Engineer: The target is phage tail protein E from Pseudoroseomonas cervicalis, possibly just one domain of it: MTEHMDDTLTITLPQPVAANGAEYSELTLREPTIGDMIEMMKAKTDLEQTQKLISLCSGLPIPAVSKLPIRVVTQAADFFARFIPPSPPTGAK

The starting design is a 92-residue minibinder: SVRVLIVRLQMAHYVAVQHKDDREIAELAADNAADFIALLREAARRGELSPREARRALDSADGYEREFIRKMDPETVARFLRRLEALENPDQ

Here is the predicted structure of the unmutated complex.
């Protein structure tokens, strides 16, 4: 069923982040599913949505995701963009 | 950034079209689409983007607005337009 693509992204963190009694030195992201995007959209703000999608696709708990450096969050956002169907419609009219 | 906002708008549109018969999901996606269209237009208005990026932001926002209106059912379109109007007319 799933249309998950074969790509993952592993990012080595500049320093470990800790949450819920665990420490994380890497962020490994799988392709998001439609279900992941629906769950992301339930969060109230753009930032919370980004954190939610990262959490869903990496397994990191939200408290750990909230400690990620901005450049890592941006890399994650760029990775997710690769899987979205092609560019905006031409002829906006 | 403009690229990130465009991606979010693309995600919202994709989810909306795939679930247009599920009112709850379609309305969730509609609210998201309106939010990101408004953010793209605001970014272009600030004058902090290059002319090329501002044009990209506006073209994307306009294109997805028209696609949403064309493809979604009337109640979802009405919700989308009400939210977009409220966001683009920040009364104070």
């Amino acid at each position: 069923m799933t249309e998950h693509m074969d790509d993952t992204l592993t990012i080595t963190l500049p320093q470990p982040v800790a949450a819920n009694g665990a420490e994380y030195s890497e962020l490994t992201l799988r392709e998001p599913t439609i279900g992941d995007m629906i769950e992301m959209m339930k969060a109230k703000t753009d930032l919370e949505q980004t954190q939610k999608l990262i959490s869903l696709c990496s397994g990191l708990p939200i408290p750990a995701v909230s400690k990620l450096p901005i450049r890592v969050v941006t890399q994650a956002a760029d990775f997710f963009a690769r899987f979205i169907p092609p560019s905006p419609p031409t002829g906006a009219k | 950034s403009v690229r990130v906002l465009i991606v979010r708008l693309q995600m919202a549109h994709y989810v909306a079209v795939q679930h247009k018969d599920d009112r709850e999901i379609a309305e969730l996606a509609a609210d998201n689409a309106a939010d990101f269209i408004a953010l793209l237009r605001e970014a272009a208005r600030r004058g902090e983007l290059s002319p090329r990026e501002a044009r990209r932001a506006l073209d994307s926002a306009d294109g997805y607005e028209r696609e949403f209106i064309r493809k979604m059912d009337p109640e979802t379109v009405a919700r989308f337009l009400r939210r977009l109007e409220a966001l683009e007319n920040p009364d104070q």

Analyst: Every structure and binding effect we discuss is computed, with nothing measured.

Engineer: The first trial makes H19F and E85D in the binder. H19, in a loop, grazes target I34 and I38, while E85 in helix 4 has no lasting contact. Is the variant a weaker or stronger partner?

Analyst: Apparently neither, by prediction. F19 settles against both isoleucines, a natural hydrophobic match, and D85 stays clear of the target. The closer contact brings no evident gain, so the starting design remains the current lead.

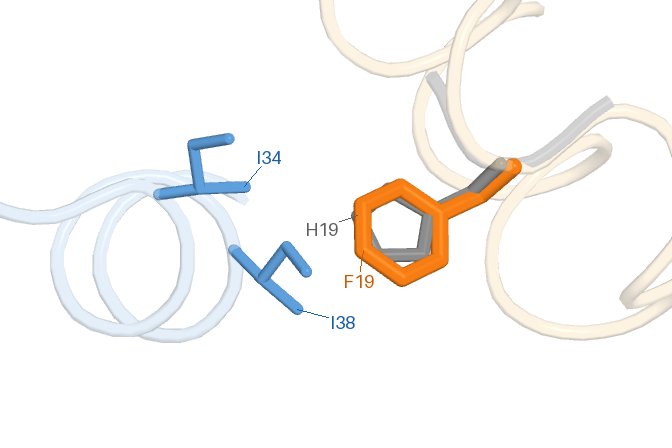
H19F beside target I34 and I38, with the old side chain gray, the new one orange and target residues blue. Each close-up shows one of several predicted models, with close polar atoms joined by dashes; some don't hold up in repeat predictions, and the text doesn't count them.

Engineer: Next come V17R and F36K. V17 in helix 1 has no regular target contact, and F36 in helix 2 rests on target D46. Does the binder bind better with these?

Analyst: No, it is predicted to bind far worse. The complex has no reliable modelled arrangement, so the contacts can't say which edit is responsible.

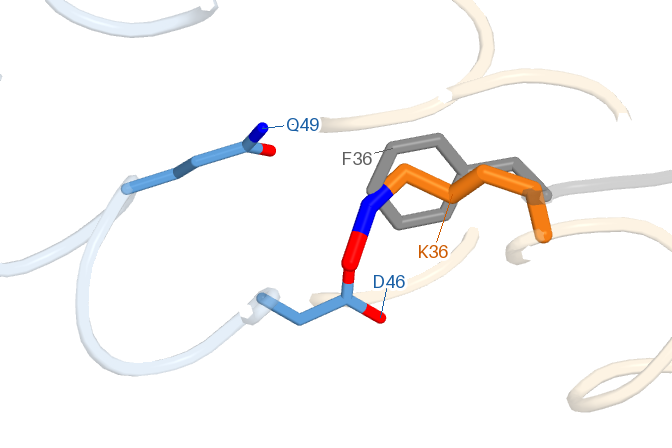
F36K with target D46 and Q49.

Engineer: Binder N32, in helix 2, lies against target M41 and hydrogen-bonds to its backbone and to target Q49. Y64, in helix 3, leans on target P89. Does binding survive N32W with Y64W intact?

Analyst: No, predicted binding weakens sharply, and the binder's placement becomes uncertain. Tryptophan is much larger than asparagine and probably can't reproduce its hydrogen bonds, though Y64W could contribute too.

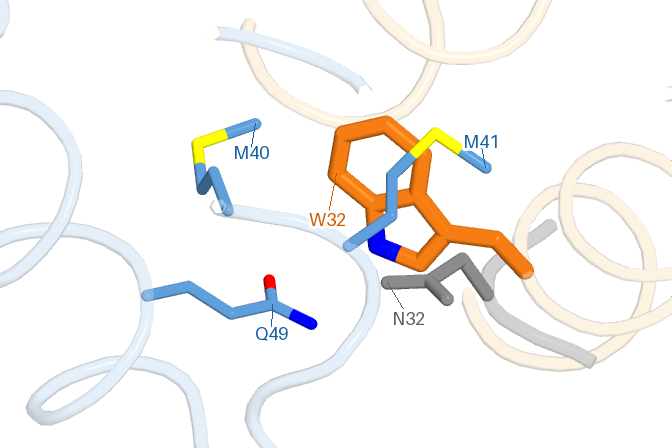
N32W with target M40, M41 and Q49.

Engineer: Now R8L and R66E. R8 in helix 1 forms a salt bridge with target D46 and a hydrogen bond to target T50. R66 in helix 3 has no stable contact. Weaker or stronger?

Analyst: Much stronger, the predictions say, and this becomes the current lead. L8 sits against target M40 and D46, while E66 stays off the interface. Binder L5 now reaches target D46, V7 gains target A77, and Y14 trades target M37 for I84.

A salt bridge must repay the cost of pulling charges out of water, so a leucine beside methionine may seat the helix more favorably. That is an inference, and R66E may share the credit.

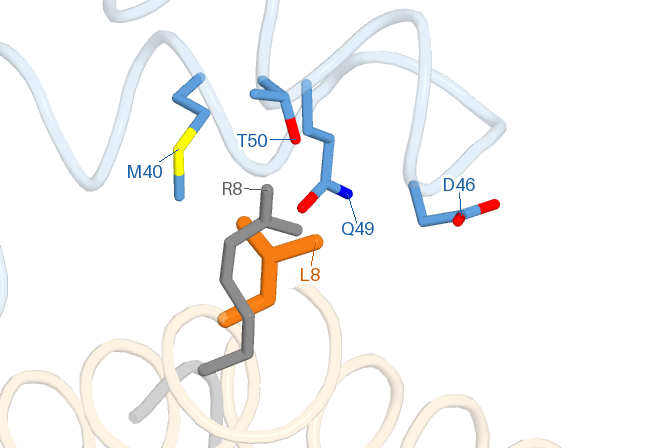
R8L with target M40, D46, Q49 and T50.

Engineer: On that lead, take N32Y and L39H, both in helix 2. N32 still hydrogen-bonds to target M41 and Q49, and L39 only brushes target D46. Does it bind better?

Analyst: No, far worse in the prediction, with no dependable binding position. A large ring again replaces the small amide at 32, which makes me suspect that site, but L39H can't be excluded.

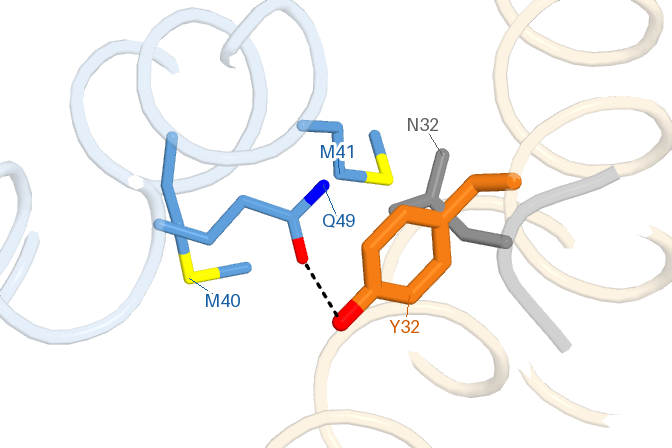
N32Y with target M40, M41 and Q49.

Engineer: What about Q10F with N32F? Q10 in helix 1 skims target A81 and I84, and N32 has those same hydrogen bonds. Does binding hold up?

Analyst: No, it is expected to fall steeply, and no convincing complex emerges. Phenylalanine's side chain can't make either of N32's hydrogen bonds. That is a plausible cause, although Q10F's part is unknown.

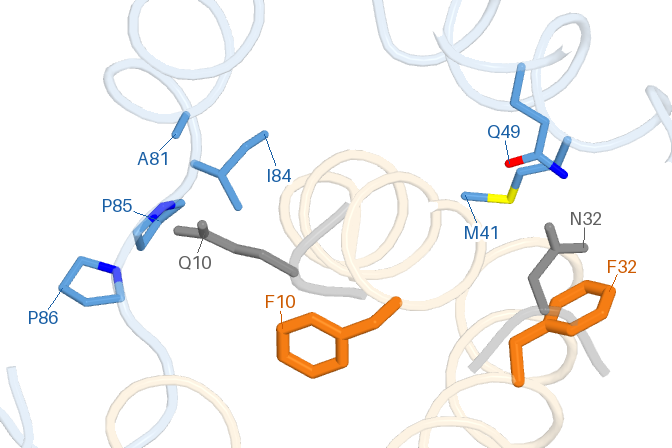
N32F and Q10F laid onto the earlier design's pose, with target M41, Q49, A81 and I84.

Engineer: A12Q and V15R both change helix 1. A12 hardly reaches target M41, while V15 nestles against target M37 and M41. Is this a weaker or stronger partner?

Analyst: A much weaker one, as modelled, and its position on the target is unresolved. Arginine may put a long, charged group where the methionines favor a compact hydrophobic one. The larger glutamine at 12 could add crowding.

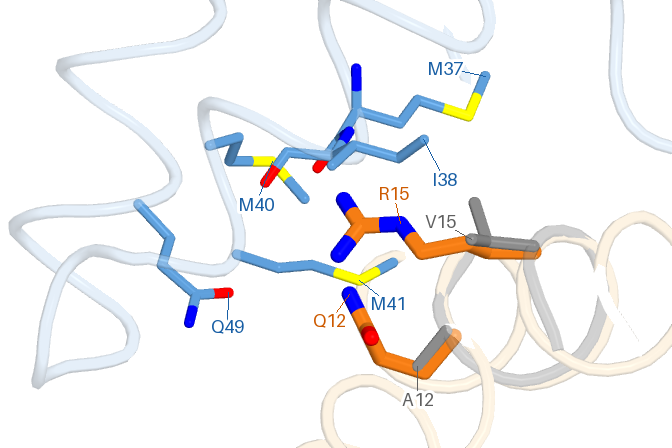
V15R and A12Q laid onto the earlier design's pose, with target M37, M40 and M41.

Engineer: Then L5I and G63E. L5 in helix 1 rests against target D46, and G63 in helix 3 just grazes target P88. Is binding any better?

Analyst: No, it is predicted to be about the same. I5 keeps the contact with target D46, as a similar side chain might, and E63 now lies against target P88. That added contact near the target's end seems to count for little, and neither edit is kept.

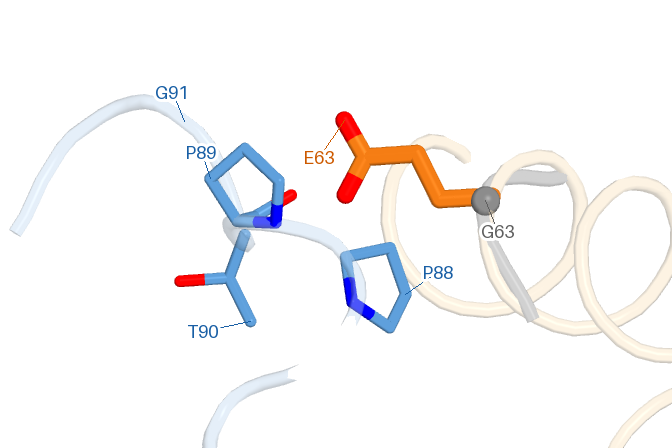
G63E with target P88, P89, T90 and G91.

Engineer: Does binding survive Q10E and L28I? Q10 lightly touches target A81 and I84, and L28 in helix 2 presses on target M41.

Analyst: No, predicted binding weakens. E10 is still marginal and I28 still meets target M41, so the contacts don't explain it. Either the new negative charge or isoleucine's branching close to the backbone might be unfavorable.

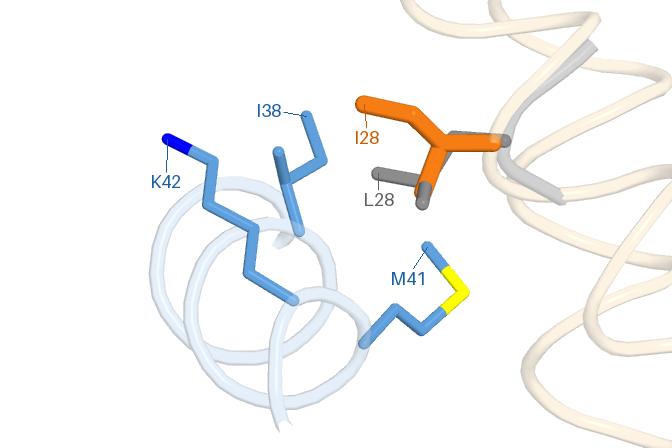
L28I with target I38, M41 and K42.

Engineer: S1P changes the binder's first residue, which sits in a loop and only skims target T74. Weaker or stronger?

Analyst: Neither, it appears from the prediction. P1 touches target T74 just as lightly. A chain end probably accommodates proline's rigid ring easily, and the current lead stands.

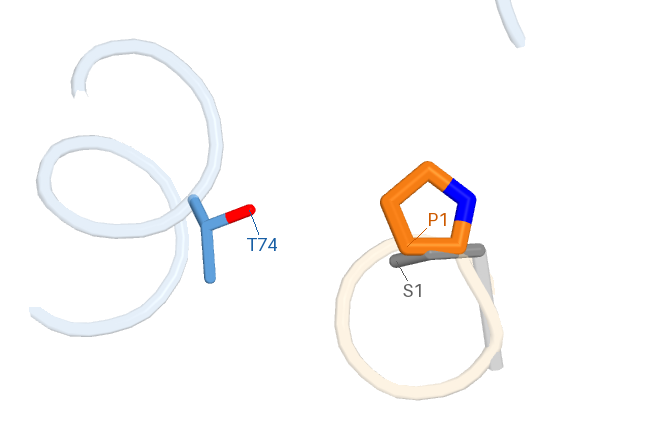
S1P with target T74.

Engineer: Does the binder do better with Q10K and L39I? Q10 is at the fringe of target A81 and I84, and L39 at the fringe of target D46.

Analyst: No, computed binding is about the same, so these aren't carried forward. K10 lies against target I84, presumably through its hydrocarbon stem, while I39 has no consistent contact. Both changes may be too peripheral to matter, or their effects may cancel.

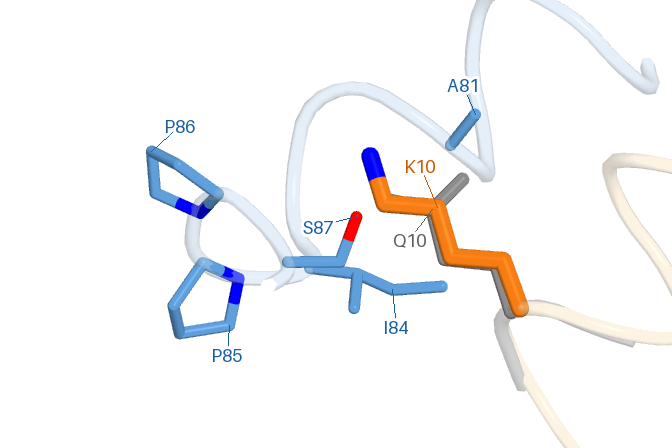
Q10K with target A81, I84, P85, P86 and S87.

Engineer: R55N is in helix 3, where R55 makes no sustained contact with the target. Does binding stay intact?

Analyst: Yes, intact in the prediction, with no gain to keep. N55 is also away from the target, which probably explains why removing this charge matters so little.

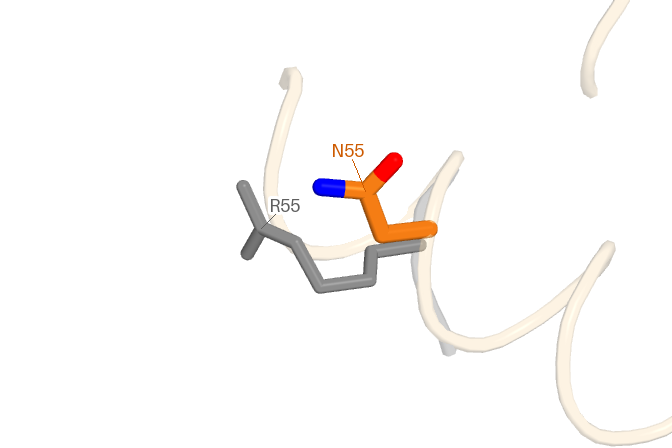
R55N, with no target residue close enough to be drawn.

Engineer: Now F36K by itself, on the current lead. F36 rests on target D46. Is this variant a weaker or stronger partner?

Analyst: Stronger, by prediction, and it becomes the current lead. K36 keeps the contact with target D46 and adds a hydrogen bond to target Q49. A flexible, positively charged side chain likely suits this polar, acidic spot better than an aromatic ring does, though no salt bridge is modelled.

Its earlier poor showing could reflect the accompanying V17R, or the starting background, which still had arginines at binder positions 8 and 66.

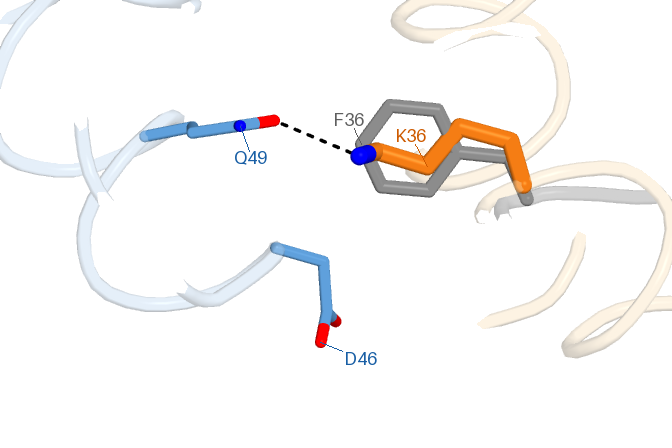
F36K with target D46 and Q49.

Engineer: From there, M11V and L28Y. M11 in helix 1 is nested among target M37, M40, L53, F80 and I84, and L28 lies against target M41 and K42. Does it bind better?

Analyst: No, predicted binding is far worse. V11 still touches target M37, M40 and I84 but no longer reaches L53 or F80, and Y28 has no lasting hold on the target. Valine seems too short for the pocket and tyrosine may fit poorly, but their effects can't be separated.

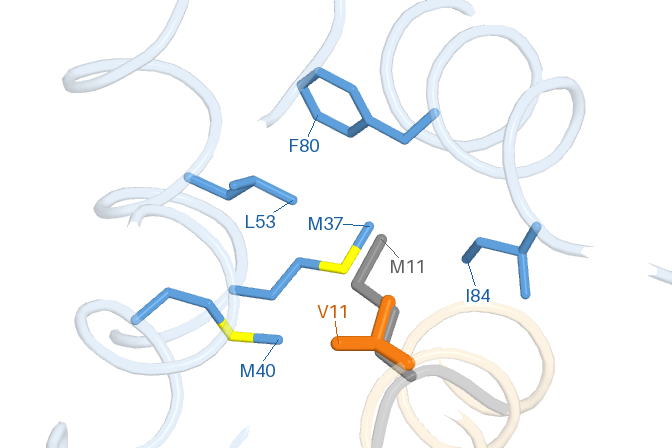
M11V with target M37, M40, L53, F80 and I84.

Engineer: And M11W alone, where methionine occupies that same hydrophobic pocket? Does binding survive?

Analyst: No, it drops heavily in the prediction. W11 touches the same target residues, yet binder V4 loses target T50 and binder V7 loses target A77. The rigid, bulky ring probably props helix 1 away from the surface, whereas methionine can bend to fit.

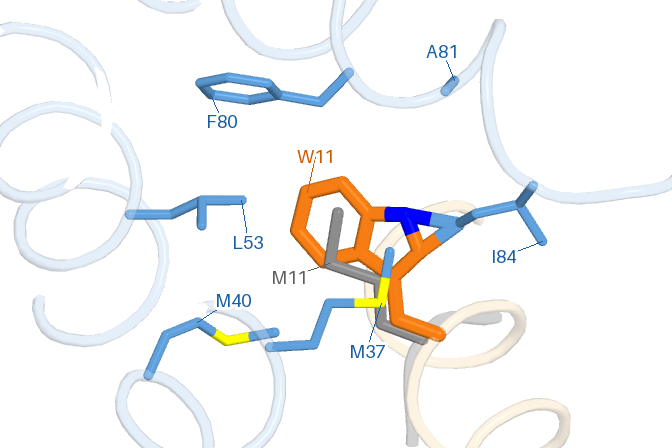
M11W with target M37, M40, L53, F80, A81 and I84.

Engineer: Next are V7A and V15K in helix 1. V7 covers target A77 and A81, and V15 meets target M37 and M41. Weaker or stronger?

Analyst: Far weaker, as computed, with no trustworthy placement. Alanine offers less hydrophobic surface, and lysine brings charge to the methionines. That echoes V15R and suggests position 15 dislikes long, positive side chains, although neither substitution comes alone.

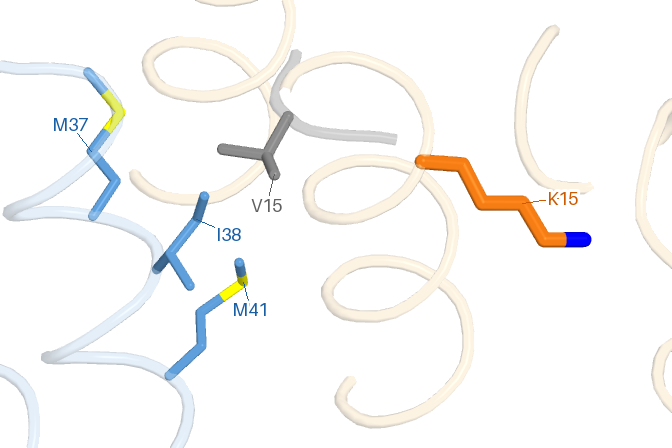
V15K laid onto the earlier design's pose, with target M37, I38 and M41.

Engineer: Take N32F on its own. N32 hydrogen-bonds to the backbone of target M41 and to target Q49. Does the binder bind better?

Analyst: No, it is expected to bind far worse. F32 lies against target M40, M41 and Q49, but the hydrogen bonds are gone. Binder V4 also loses target T50, M11 loses target M40, and A29 loses target M41.

Here the edit is isolated. The ring seems both to leave polar partners unsatisfied and to disturb the surrounding fit, which would also suit the tryptophan and tyrosine results.

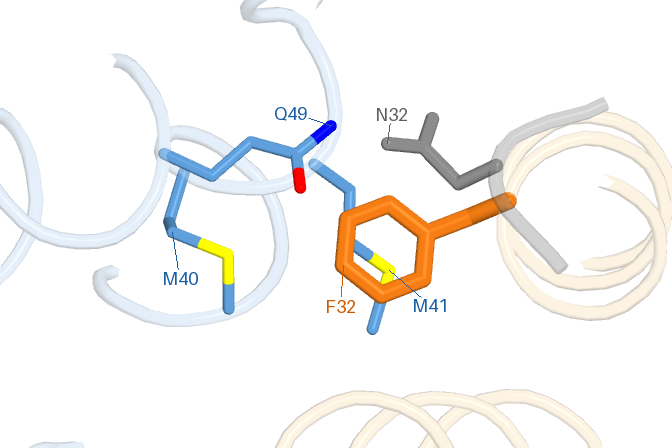
N32F with target M40, M41 and Q49.

Engineer: Does binding come through L8G and K36L intact? L8 contacts target M40 and D46, while K36 rests on target D46 and hydrogen-bonds to target Q49.

Analyst: No, predicted binding weakens greatly. G8 makes no steady contact, and L36 only grazes target D46, without the hydrogen bond. Glycine also tends to destabilize helices. Either edit could plausibly account for the loss.

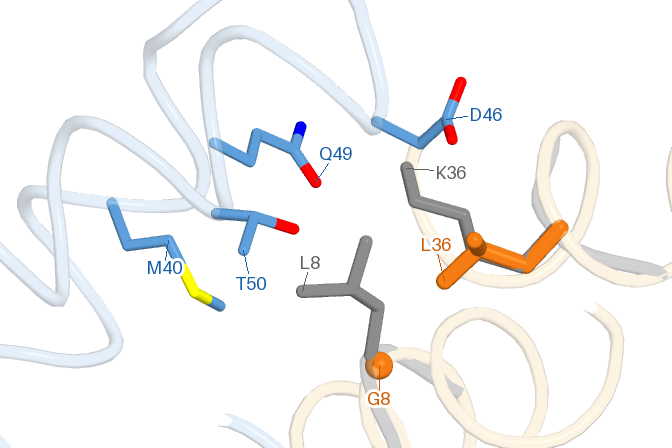
L8G and K36L with target M40, D46, Q49 and T50.

Engineer: V4I and Q10T are both in helix 1. V4 sits on target T50, and Q10 brushes target A81, I84 and P86. Is the variant a weaker or stronger partner?

Analyst: Much weaker, the prediction indicates, and the binding arrangement is uncertain. There are no reliable contacts to explain it. Isoleucine might crowd target T50, or threonine might unsettle the helix.

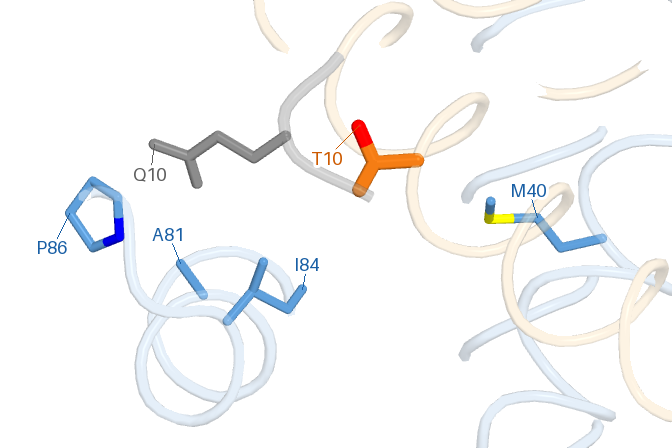
Q10T laid onto the earlier design's pose, with target M40, A81, I84 and P86.

Engineer: Which design comes out best overall?

Analyst: The one carrying R8L, R66E and F36K, which has a confidently modelled interface and is predicted to bind far better than the start: SVRVLIVLLQMAHYVAVQHKDDREIAELAADNAADKIALLREAARRGELSPREARRALDSADGYEEEFIRKMDPETVARFLRRLEALENPDQ

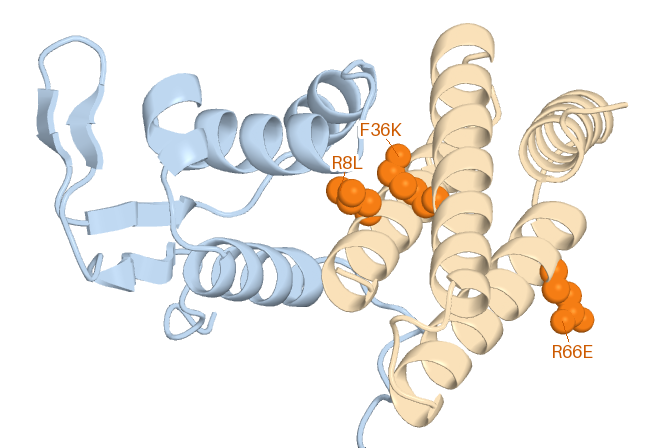
The whole final complex, with the target pale blue, the binder pale orange and side chains that differ from the start as orange spheres.

Engineer: So what does this target want from a binder?

Analyst: The predictions favor closely fitted hydrophobic side chains along binder helix 1. At the center, a flexible methionine at 11 reaches target M37, M40, L53, F80 and I84. Leucine at 8 meets target M40 and D46, and compact valines at 4, 7 and 15 cover target T50, A77 and A81, and M37 and M41, respectively. Binder Y14 against target I34 and I84, and R3's salt bridge to target D78, are also present, though no trial changes them.

On helix 2, they favor leucine at 28 against target M41 and K42, a small hydrogen-bonding asparagine at 32 for target M41's backbone and Q49, and lysine at 36 beside target D46 and Q49.

They argue most clearly against tryptophan at binder position 11 and phenylalanine at 32. Paired edits also caution against other aromatics at 32, positive charge at 15, shrinking 7, 8 or 11, and replacing L28. Added contacts at peripheral positions such as 19 and 63 bring no evident predicted gain, so the fit of the central side chains appears to matter most.